Interviewer: This site on bacterial L-asparaginase mixes hydrophobic side chains with charged loops, so a binder must cover greasy surface without stranding charges away from water. Ours is a nanobody, with both chains numbered sequentially rather than by an antibody scheme.

The target is: MRAIFIITIVMYGVLAGLKSRFSTCYTLCSCIRDSFSNWNLSHMSISLLITGGTIDKHYNPLNGELIFADSNIPALLEQGRCQVDFNIETVMAKDSLEMDDADRASILAACQASETSSIIITHGTDTMVETATVLSQSLQGKTVVLVGAMIPFAFKQSDALFNVGCAIGAVQCLNEGVYIAMNGQIFPWDKVVKNKAKGHFQSI

The starting binder is: QLQLVESGGGLVQAGGSLRLSCTASGSTDAMGWFRQGPGKEREFVAVIYGYGSEIYYVDSVKGRFTISRDNAKNTLYLQMNSLKSEDTAVYYCAAADPESSGYSYWGKGTRVTVSS

Modelled complex:
């Protein structure tokens, strides 16, 4: 903050040669330099892995239940007017409470096979931390953000667009690791729990 | 386990009103009312998702029934107006986690009888 402010004053107060000022800016702002230097390499494409959860459910008017159909994720990205280049893959369409070890292994394998280093996983919220734990134990060289919704994207008052927007921003800025993006917050995989009584995620 | 307790059933004349209540032992995202009439299969009546943000009704009760919830009290309501004899049923409160299949938690039911 203070280093960025000082560099901003120097740039506006002196109207000569841009090359020298950019070199000085990089040197003075070493605290943010790694973020900028890595930005171009990881920003080219993001893998988006679809696994189901409430975010992808629809209301069934025949019986009053929520069901899976086509994923809501493409419509979500279109509504957000997203310009990020995604490699989208549907791995499964499951409630996270119905996932077993083989399901989480399939998600891990999809992450390992990804051509990108930046990965977003749409996932049900109830066992999202369990999947994040499996990924953290085996993945290397990847920045992974798991994201979901408490309310299906298909509903007017869904949190889905907000959470996915946060995940897209986070995956471009975070170092290698496994994270959860929910409720406007970004959590490391091992520092978070879902509070079912309050309907949100919280730090531990 | 989530426990659900219904109340408010009884005998009412056609055209009359009743209000059903369901108290839950904990918070859940999705709650609804279902009913089973004499000799019929159980049918959905009204459901509320997203802690109150999405409300749906079966067509036969639209405009007559109103579902609502008080999240602070973990209580679900069904206001039933303009009752008809075909509304005679046992009414069940149900709850689901939207990340599970179907409705997993059920009350014991409360009987509503609509007389002509």
């Amino acid at each position: 903050m203070r280093a960025i402010f000082i560099i901003t004053i120097v740039m506006y107060g002196v109207l000569a040669g841009l090359k020298s000022r950019f070199s000085t800016c990089y040197t003075l702002c070493s605290c943010i330099r790694d973020s900028f230097s890595n930005w171009n390499l990881s920003h080219m494409s993001i893998s988006l892995l679809i696994t189901g959860g409430t975010i992808d459910k629809h209301y069934n008017p025949l019986n009053g239940e929520l069901i899976f159909a086509d994923s809501n994720i493409p419509a979500l990205l279109e509504q957000g007017r997203c310009q990020v280049d995604f490699n989208i893959e549907t791995v499964m369409a499951k409630d996270s409470l119905e996932m077993d070890d083989a399901d989480r292994a399939s998600i891990l394998a999809a992450c390992q096979a990804s051509e990108t280093s930046s990965i977003i996983i749409t996932h049900g919220t109830d066992t999202m931390v369990e999947t994040a734990t499996v990924l953290s134990q085996s993945l290397q060289g990847k920045t992974v953000v798991l994201v979901g919704a408490m309310i299906p994207f298909a509903f007017k008052q869904s949190d889905a667009l907000f959470n996915v927007g946060c995940a897209i921003g986070a995956v471009q800025c975070l170092n290698e690791g496994v994270y959860i993006a929910m409720n406007g917050q970004i959590f490391p995989w091992d520092k978070v729990v879902k509070n079912k009584a309050k309907g949100h995620f919280q730090s531990i | 386990q989530l426990q659900l307790v219904e109340s408010g059933g009884g005998l009412v004349q056609a055209g009359g009103s009743l209000r059903l209540s369901c108290t839950a032992s904990g918070s859940t995202d999705a709650m609804g009312w279902f009913r089973q009439g004499p000799g019929k299969e159980r049918e959905f009546v009204a459901v509320i998702y997203g802690y109150g943000s999405e409300i749906y009704y079966v067509d036969s009760v639209k405009g007559r029934f109103t579902i609502s919830r008080d999240n602070a009290k973990n209580t679900l309501y069904l206001q039933m107006n303009s009752l008809k004899s075909e509304d005679t049923a046992v009414y069940y409160c149900a709850a689901a986690d939207p990340e599970s299949s179907g409705y997993s938690y059920w009350g014991k039911g409360t009987r509503v009888t609509v007389s002509s």

What kind of evidence do we have?

Designer: All structures and binding outcomes are computational estimates, and none has been measured. Each candidate is compared with the reference, the best design so far.

Interviewer: Binder Pro98 makes a backbone hydrogen bond to target Lys57. What does P98W do?

Designer: Predicted affinity is essentially unchanged, so proline stays. Tryptophan spreads across target Thr54, Leu66, Met150, Ile151, Pro152 and Phe155, but these extra contacts bring no evident benefit.

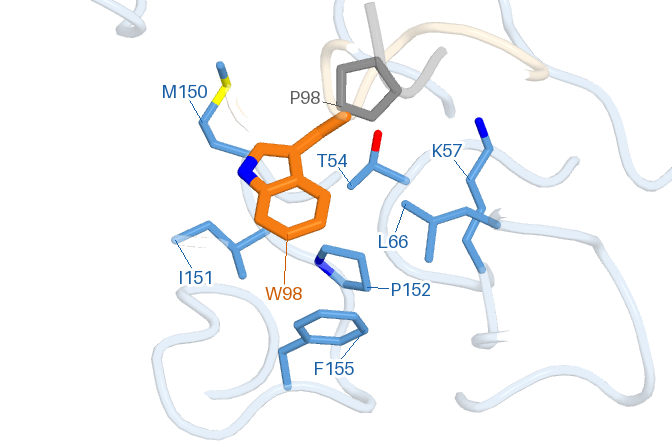
P98W near target Thr54, Leu66 and Phe155, with the old side chain gray, the new one orange and target residues blue. These views use one predicted model apiece and draw its polar contacts as dashes; some don't hold up in repeat predictions, and the text doesn't count them.

Interviewer: And P98Y, at the same proline?

Designer: The modelled interface improves, making this the reference. Tyr98 keeps the backbone bond and rests against target Thr54, Leu66, Met150 and Pro152, while binder Asp97 trades an unfavorable neighbor, target Asp126, for a salt bridge to target Lys196. A single aromatic ring may fit better than tryptophan's two.

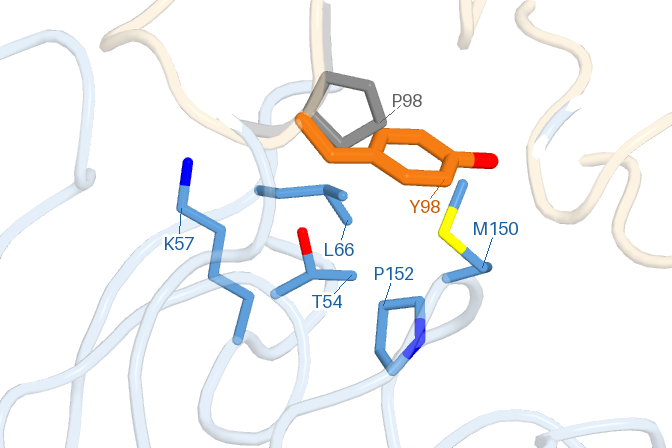
P98Y beside target Thr54, Lys57, Leu66, Met150 and Pro152.

Interviewer: What about Y51D with E99Y? Binder Tyr51 touches target Ile151, and binder Glu99 hydrogen-bonds to target Thr54.

Designer: Predicted affinity decreases sharply, and no reliable binding arrangement emerges. Charge beside isoleucine or bulk in a polar pocket could be responsible.

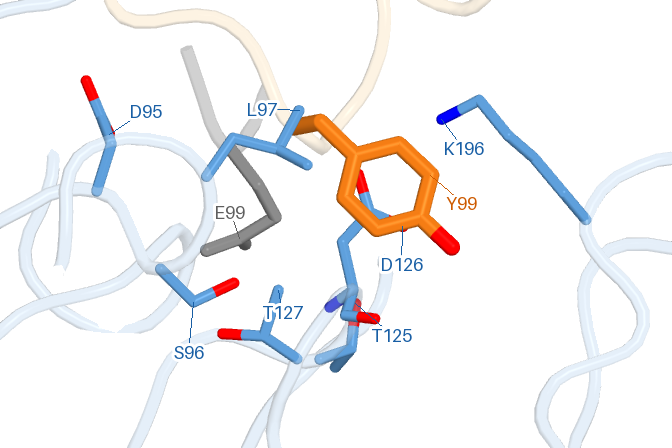
E99Y laid onto the earlier design's pose, near target Asp95, Thr125 and Asp126.

Interviewer: Binder Gly50 grazes target Phe155, while binder Tyr103 lies against target Gly64 and Glu65, hydrogen-bonding to the glycine's backbone. How do G50Y and Y103R fare?

Designer: The pair is predicted to impair binding severely. The binder cannot be placed with confidence, so crowding at 50 and lost ring packing at 103 are only possibilities.

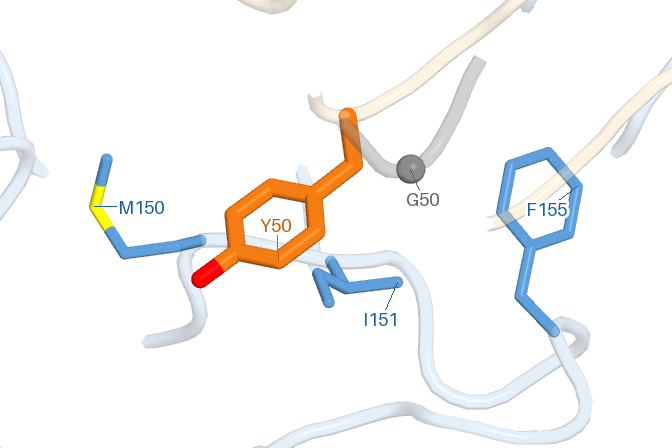
G50Y beside target Met150, Ile151 and Phe155.

Interviewer: Suppose Y103Q replaces that tyrosine, alongside S100K, where serine's backbone bonds to target Lys57?

Designer: The modelled interface deteriorates greatly, leaving no trustworthy contacts. Both candidates lacking binder Tyr103 fare badly, which hints at its value without isolating it.

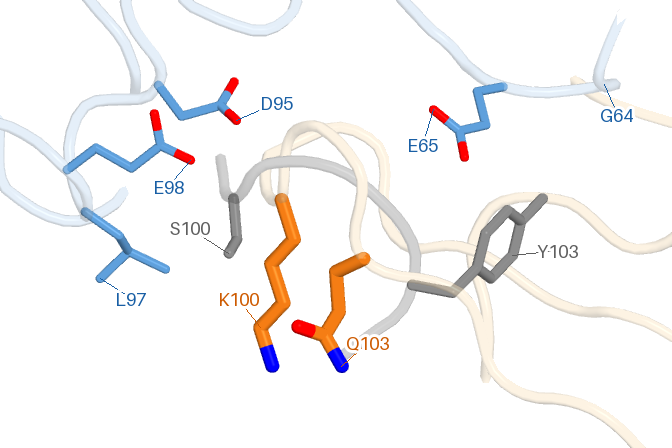
S100K and Y103Q near target Gly64, Glu65, Asp95 and Leu97.

Interviewer: Consider Y49F with E99D. Binder Tyr49 contacts target Tyr59, Leu66 and Phe155 and bonds to the target's Gly64 backbone. Binder Glu99 reaches target Thr54, Leu97, Gly124 and Asp126.

Designer: Predicted affinity increases, and both substitutions enter the reference. Phe49 keeps the packing without the hydrogen bond. Asp99 bonds to the side chains and backbones of target Thr54 and Thr125, despite nearby target Asp95 and Asp126. Binder Tyr98 gains target Ile151 and Phe155, though binder Asp97 loses its salt bridge. The shorter acid may seat the loop better, but the changes come together.

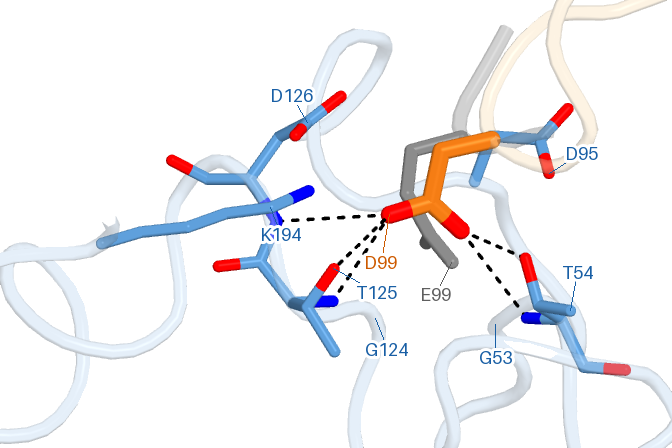
E99D among target Thr54, Asp95, Thr125, Asp126 and Lys194.

Interviewer: What if F49D replaces the ring touching target Tyr59, Leu66 and Phe155?

Designer: The modelled interface holds about level, and the reference stands. Asp49 touches target Phe155 and makes a backbone bond to target Tyr59. New packing may compensate: binder Phe44 reaches target Leu62, and binder Val47 meets target Tyr59 and Gly64.

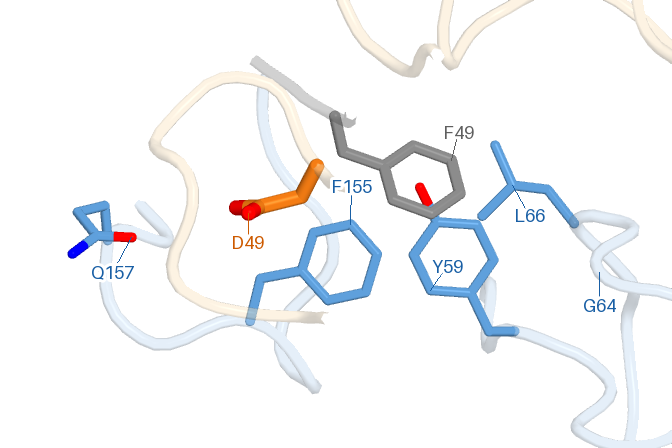
F49D beside target Tyr59, Leu66 and Phe155.

Interviewer: Binder Tyr98 now covers target Thr54, Leu66, Ile151, Pro152 and Phe155. What happens with Y98I?

Designer: It is predicted to impair binding. Isoleucine packs against only target Thr54 and Met150, and its backbone bond goes to Thr54 instead of target Lys57. A short, branched side chain probably cannot span this patch as a ring does.

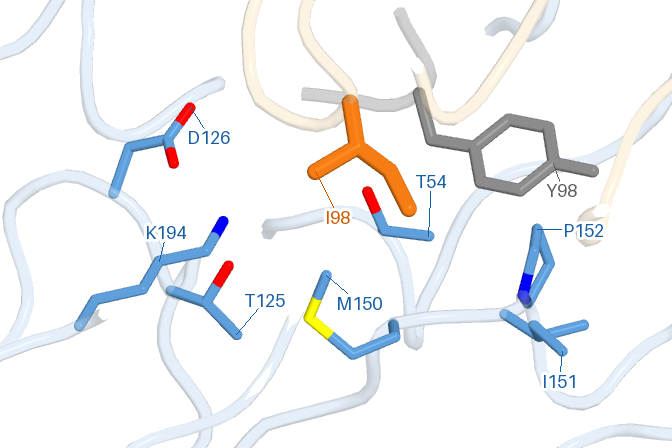
Y98I near target Thr54, Met150, Ile151 and Pro152.

Interviewer: And F49L with Y56W? Both existing rings lean on target Tyr59.

Designer: Predicted affinity decreases steeply, with no dependable model of the complex. Since position 49 tolerates aspartate, the bulkier Trp56 is a suspect, though an unproven one.

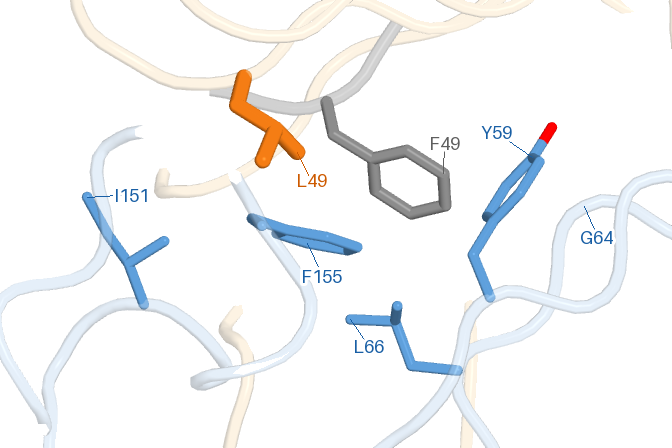
F49L near target Tyr59, Leu66, Ile151 and Phe155.

Interviewer: How about F49I with Y98F, changing two rings that share target Leu66 and Phe155?

Designer: The modelled interface deteriorates badly, and the binder's placement becomes uncertain. Isoleucine's branching near the backbone might fit poorly, but this pair alone cannot assign blame.

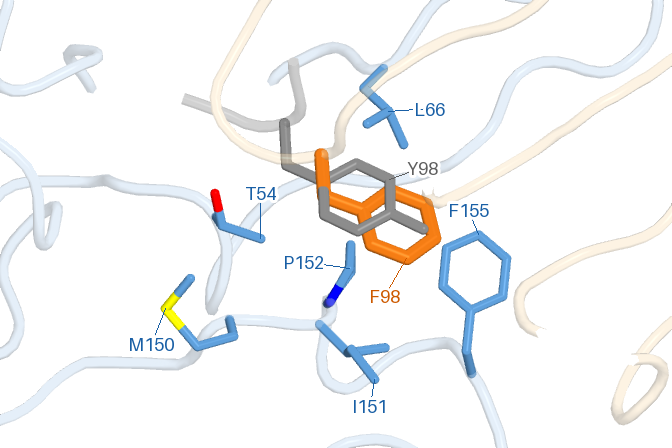
Y98F beside target Thr54, Leu66, Pro152 and Phe155.

Interviewer: Binder Glu54 touches target Phe155 and bonds to the backbone of target Lys156, while binder Ser100 bonds to target Lys57. What follows from E54M with S100G?

Designer: Together they are predicted to impair binding greatly. Met54 meets target Ile151, Phe155 and Gln157, but Gly100 makes only glancing contact and both hydrogen bonds disappear. Binder Phe49 and Tyr98 also lose some packing, suggesting that the binder shifts unfavorably.

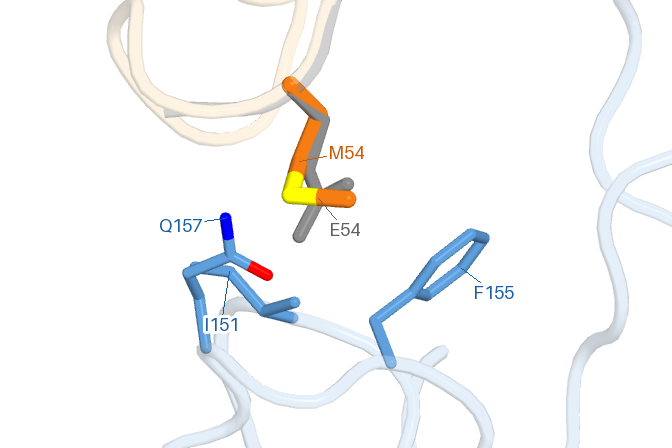
E54M near target Ile151, Phe155 and Gln157, with the old binder laid onto the new pose.

Interviewer: Take E54L at that glutamate, plus G102K, where glycine just brushes target Glu65.

Designer: There is a large decrease in predicted affinity, and no credible pose to inspect. Leucine cannot supply glutamate's side-chain hydrogen bond, and lysine may strain a loop shaped by glycine.

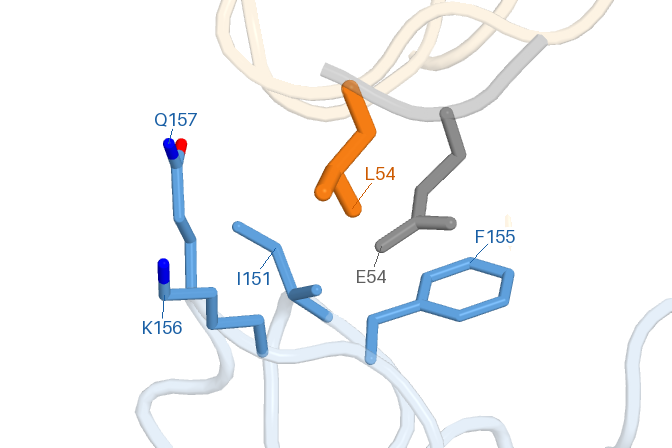
E54L beside target Ile151, Phe155, Lys156 and Gln157.

Interviewer: What of Y51G with S100K? Binder Tyr51 now lacks any consistent target contact, and binder Ser100 still has its backbone bond.

Designer: This candidate is predicted to improve binding and becomes the reference. Gly51 makes no lasting contact either, while Lys100 keeps the bond to target Lys57 and adds packing against target Leu97. Lysine's long hydrocarbon stem may help, as may removing the ring at 51. Evidently Lys100 can be accommodated, which casts more suspicion on the earlier Y103Q.

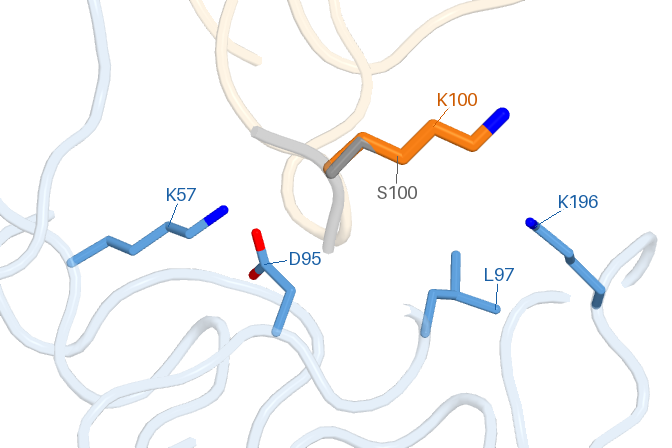
S100K among target Lys57, Asp95, Leu97 and Lys196.

Interviewer: On this reference, what do F49L and Y56W do? Both original rings still contact target Tyr59.

Designer: Again the modelled interface deteriorates severely, without a convincing placement. The same result in two backgrounds suggests that the problem lies within this pair.

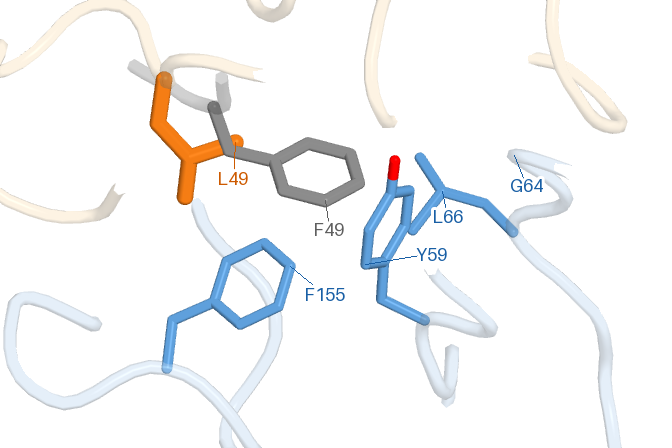
F49L beside target Tyr59, Gly64, Leu66 and Phe155.

Interviewer: And Y98F alone, where tyrosine spans target Thr54, Leu66, Ile151, Pro152 and Phe155?

Designer: Predicted affinity stays about the same, so tyrosine remains. Phenylalanine reproduces its packing and backbone bonds, implying that the hydroxyl is dispensable. That points toward F49I, or the combination, in the earlier pairing.

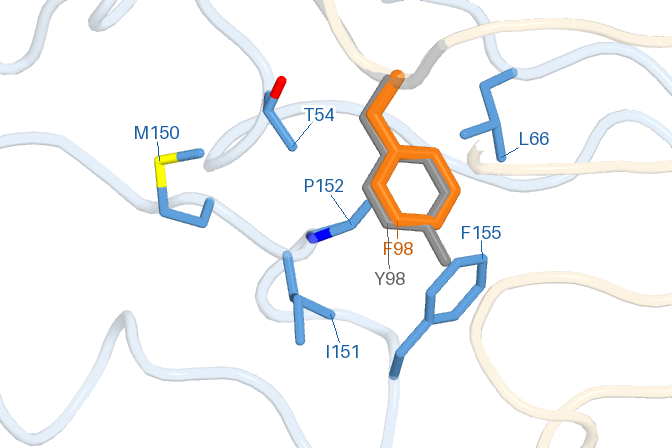
Y98F among target Thr54, Leu66, Ile151, Pro152 and Phe155.

Interviewer: Binder Phe49 rests on target Tyr59, Leu66 and Phe155. What does F49Y change?

Designer: The modelled interface is comparable, and phenylalanine is kept. Tyrosine retains the packing and restores the bond to target Gly64, perhaps only repaying the cost of taking its hydroxyl out of water. This suggests that E99D drives the earlier joint gain, although the background differs.

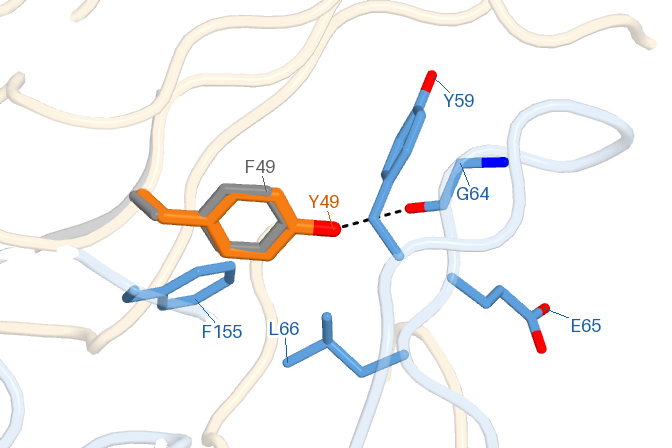
F49Y beside target Tyr59, Gly64, Leu66 and Phe155.

Interviewer: Which design is best overall?

Designer: The one carrying Y49F, Y51G, P98Y, E99D and S100K. Its complex is confidently modelled, and its predicted affinity is far above the starting binder's.

Its sequence is: QLQLVESGGGLVQAGGSLRLSCTASGSTDAMGWFRQGPGKEREFVAVIFGGGSEIYYVDSVKGRFTISRDNAKNTLYLQMNSLKSEDTAVYYCAAADYDKSGYSYWGKGTRVTVSS

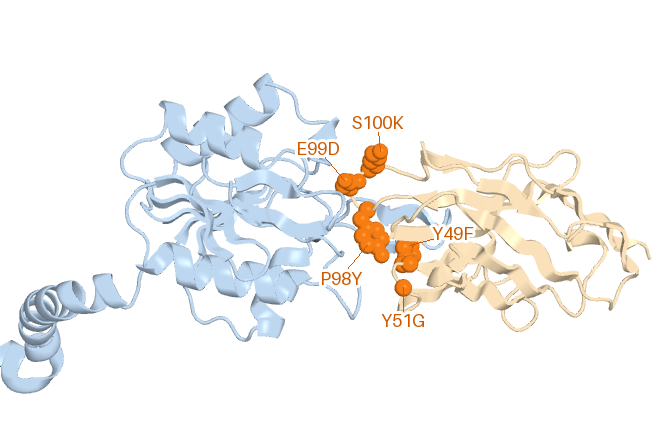
The final complex, with the target pale blue, the binder pale orange and side chains that differ from the start as orange spheres.

Interviewer: What does this target want from a binder?

Designer: The predictions favor a single aromatic ring at binder position 98, spanning target Thr54, Leu66, Ile151, Pro152 and Phe155. Beside it they favor a short acid at 99, which in the final model forms a salt bridge with target Lys194, and lysine at 100 against target Leu97, at least with glycine at 51.

Binder Phe44, Phe49 and Tyr56 gather around target Tyr59, although position 49 also accepts tyrosine or aspartate. Binder Glu54 and Tyr103 bond to the target's backbone and appear worth keeping.

The predictions argue against isoleucine at 98 and, from paired substitutions only, against aliphatic residues at 49, tryptophan at 56, hydrophobic replacements at 54 and large side chains at glycines 50 and 102. They favor hydrophobic contact that fits the surface while preserving the surrounding packing.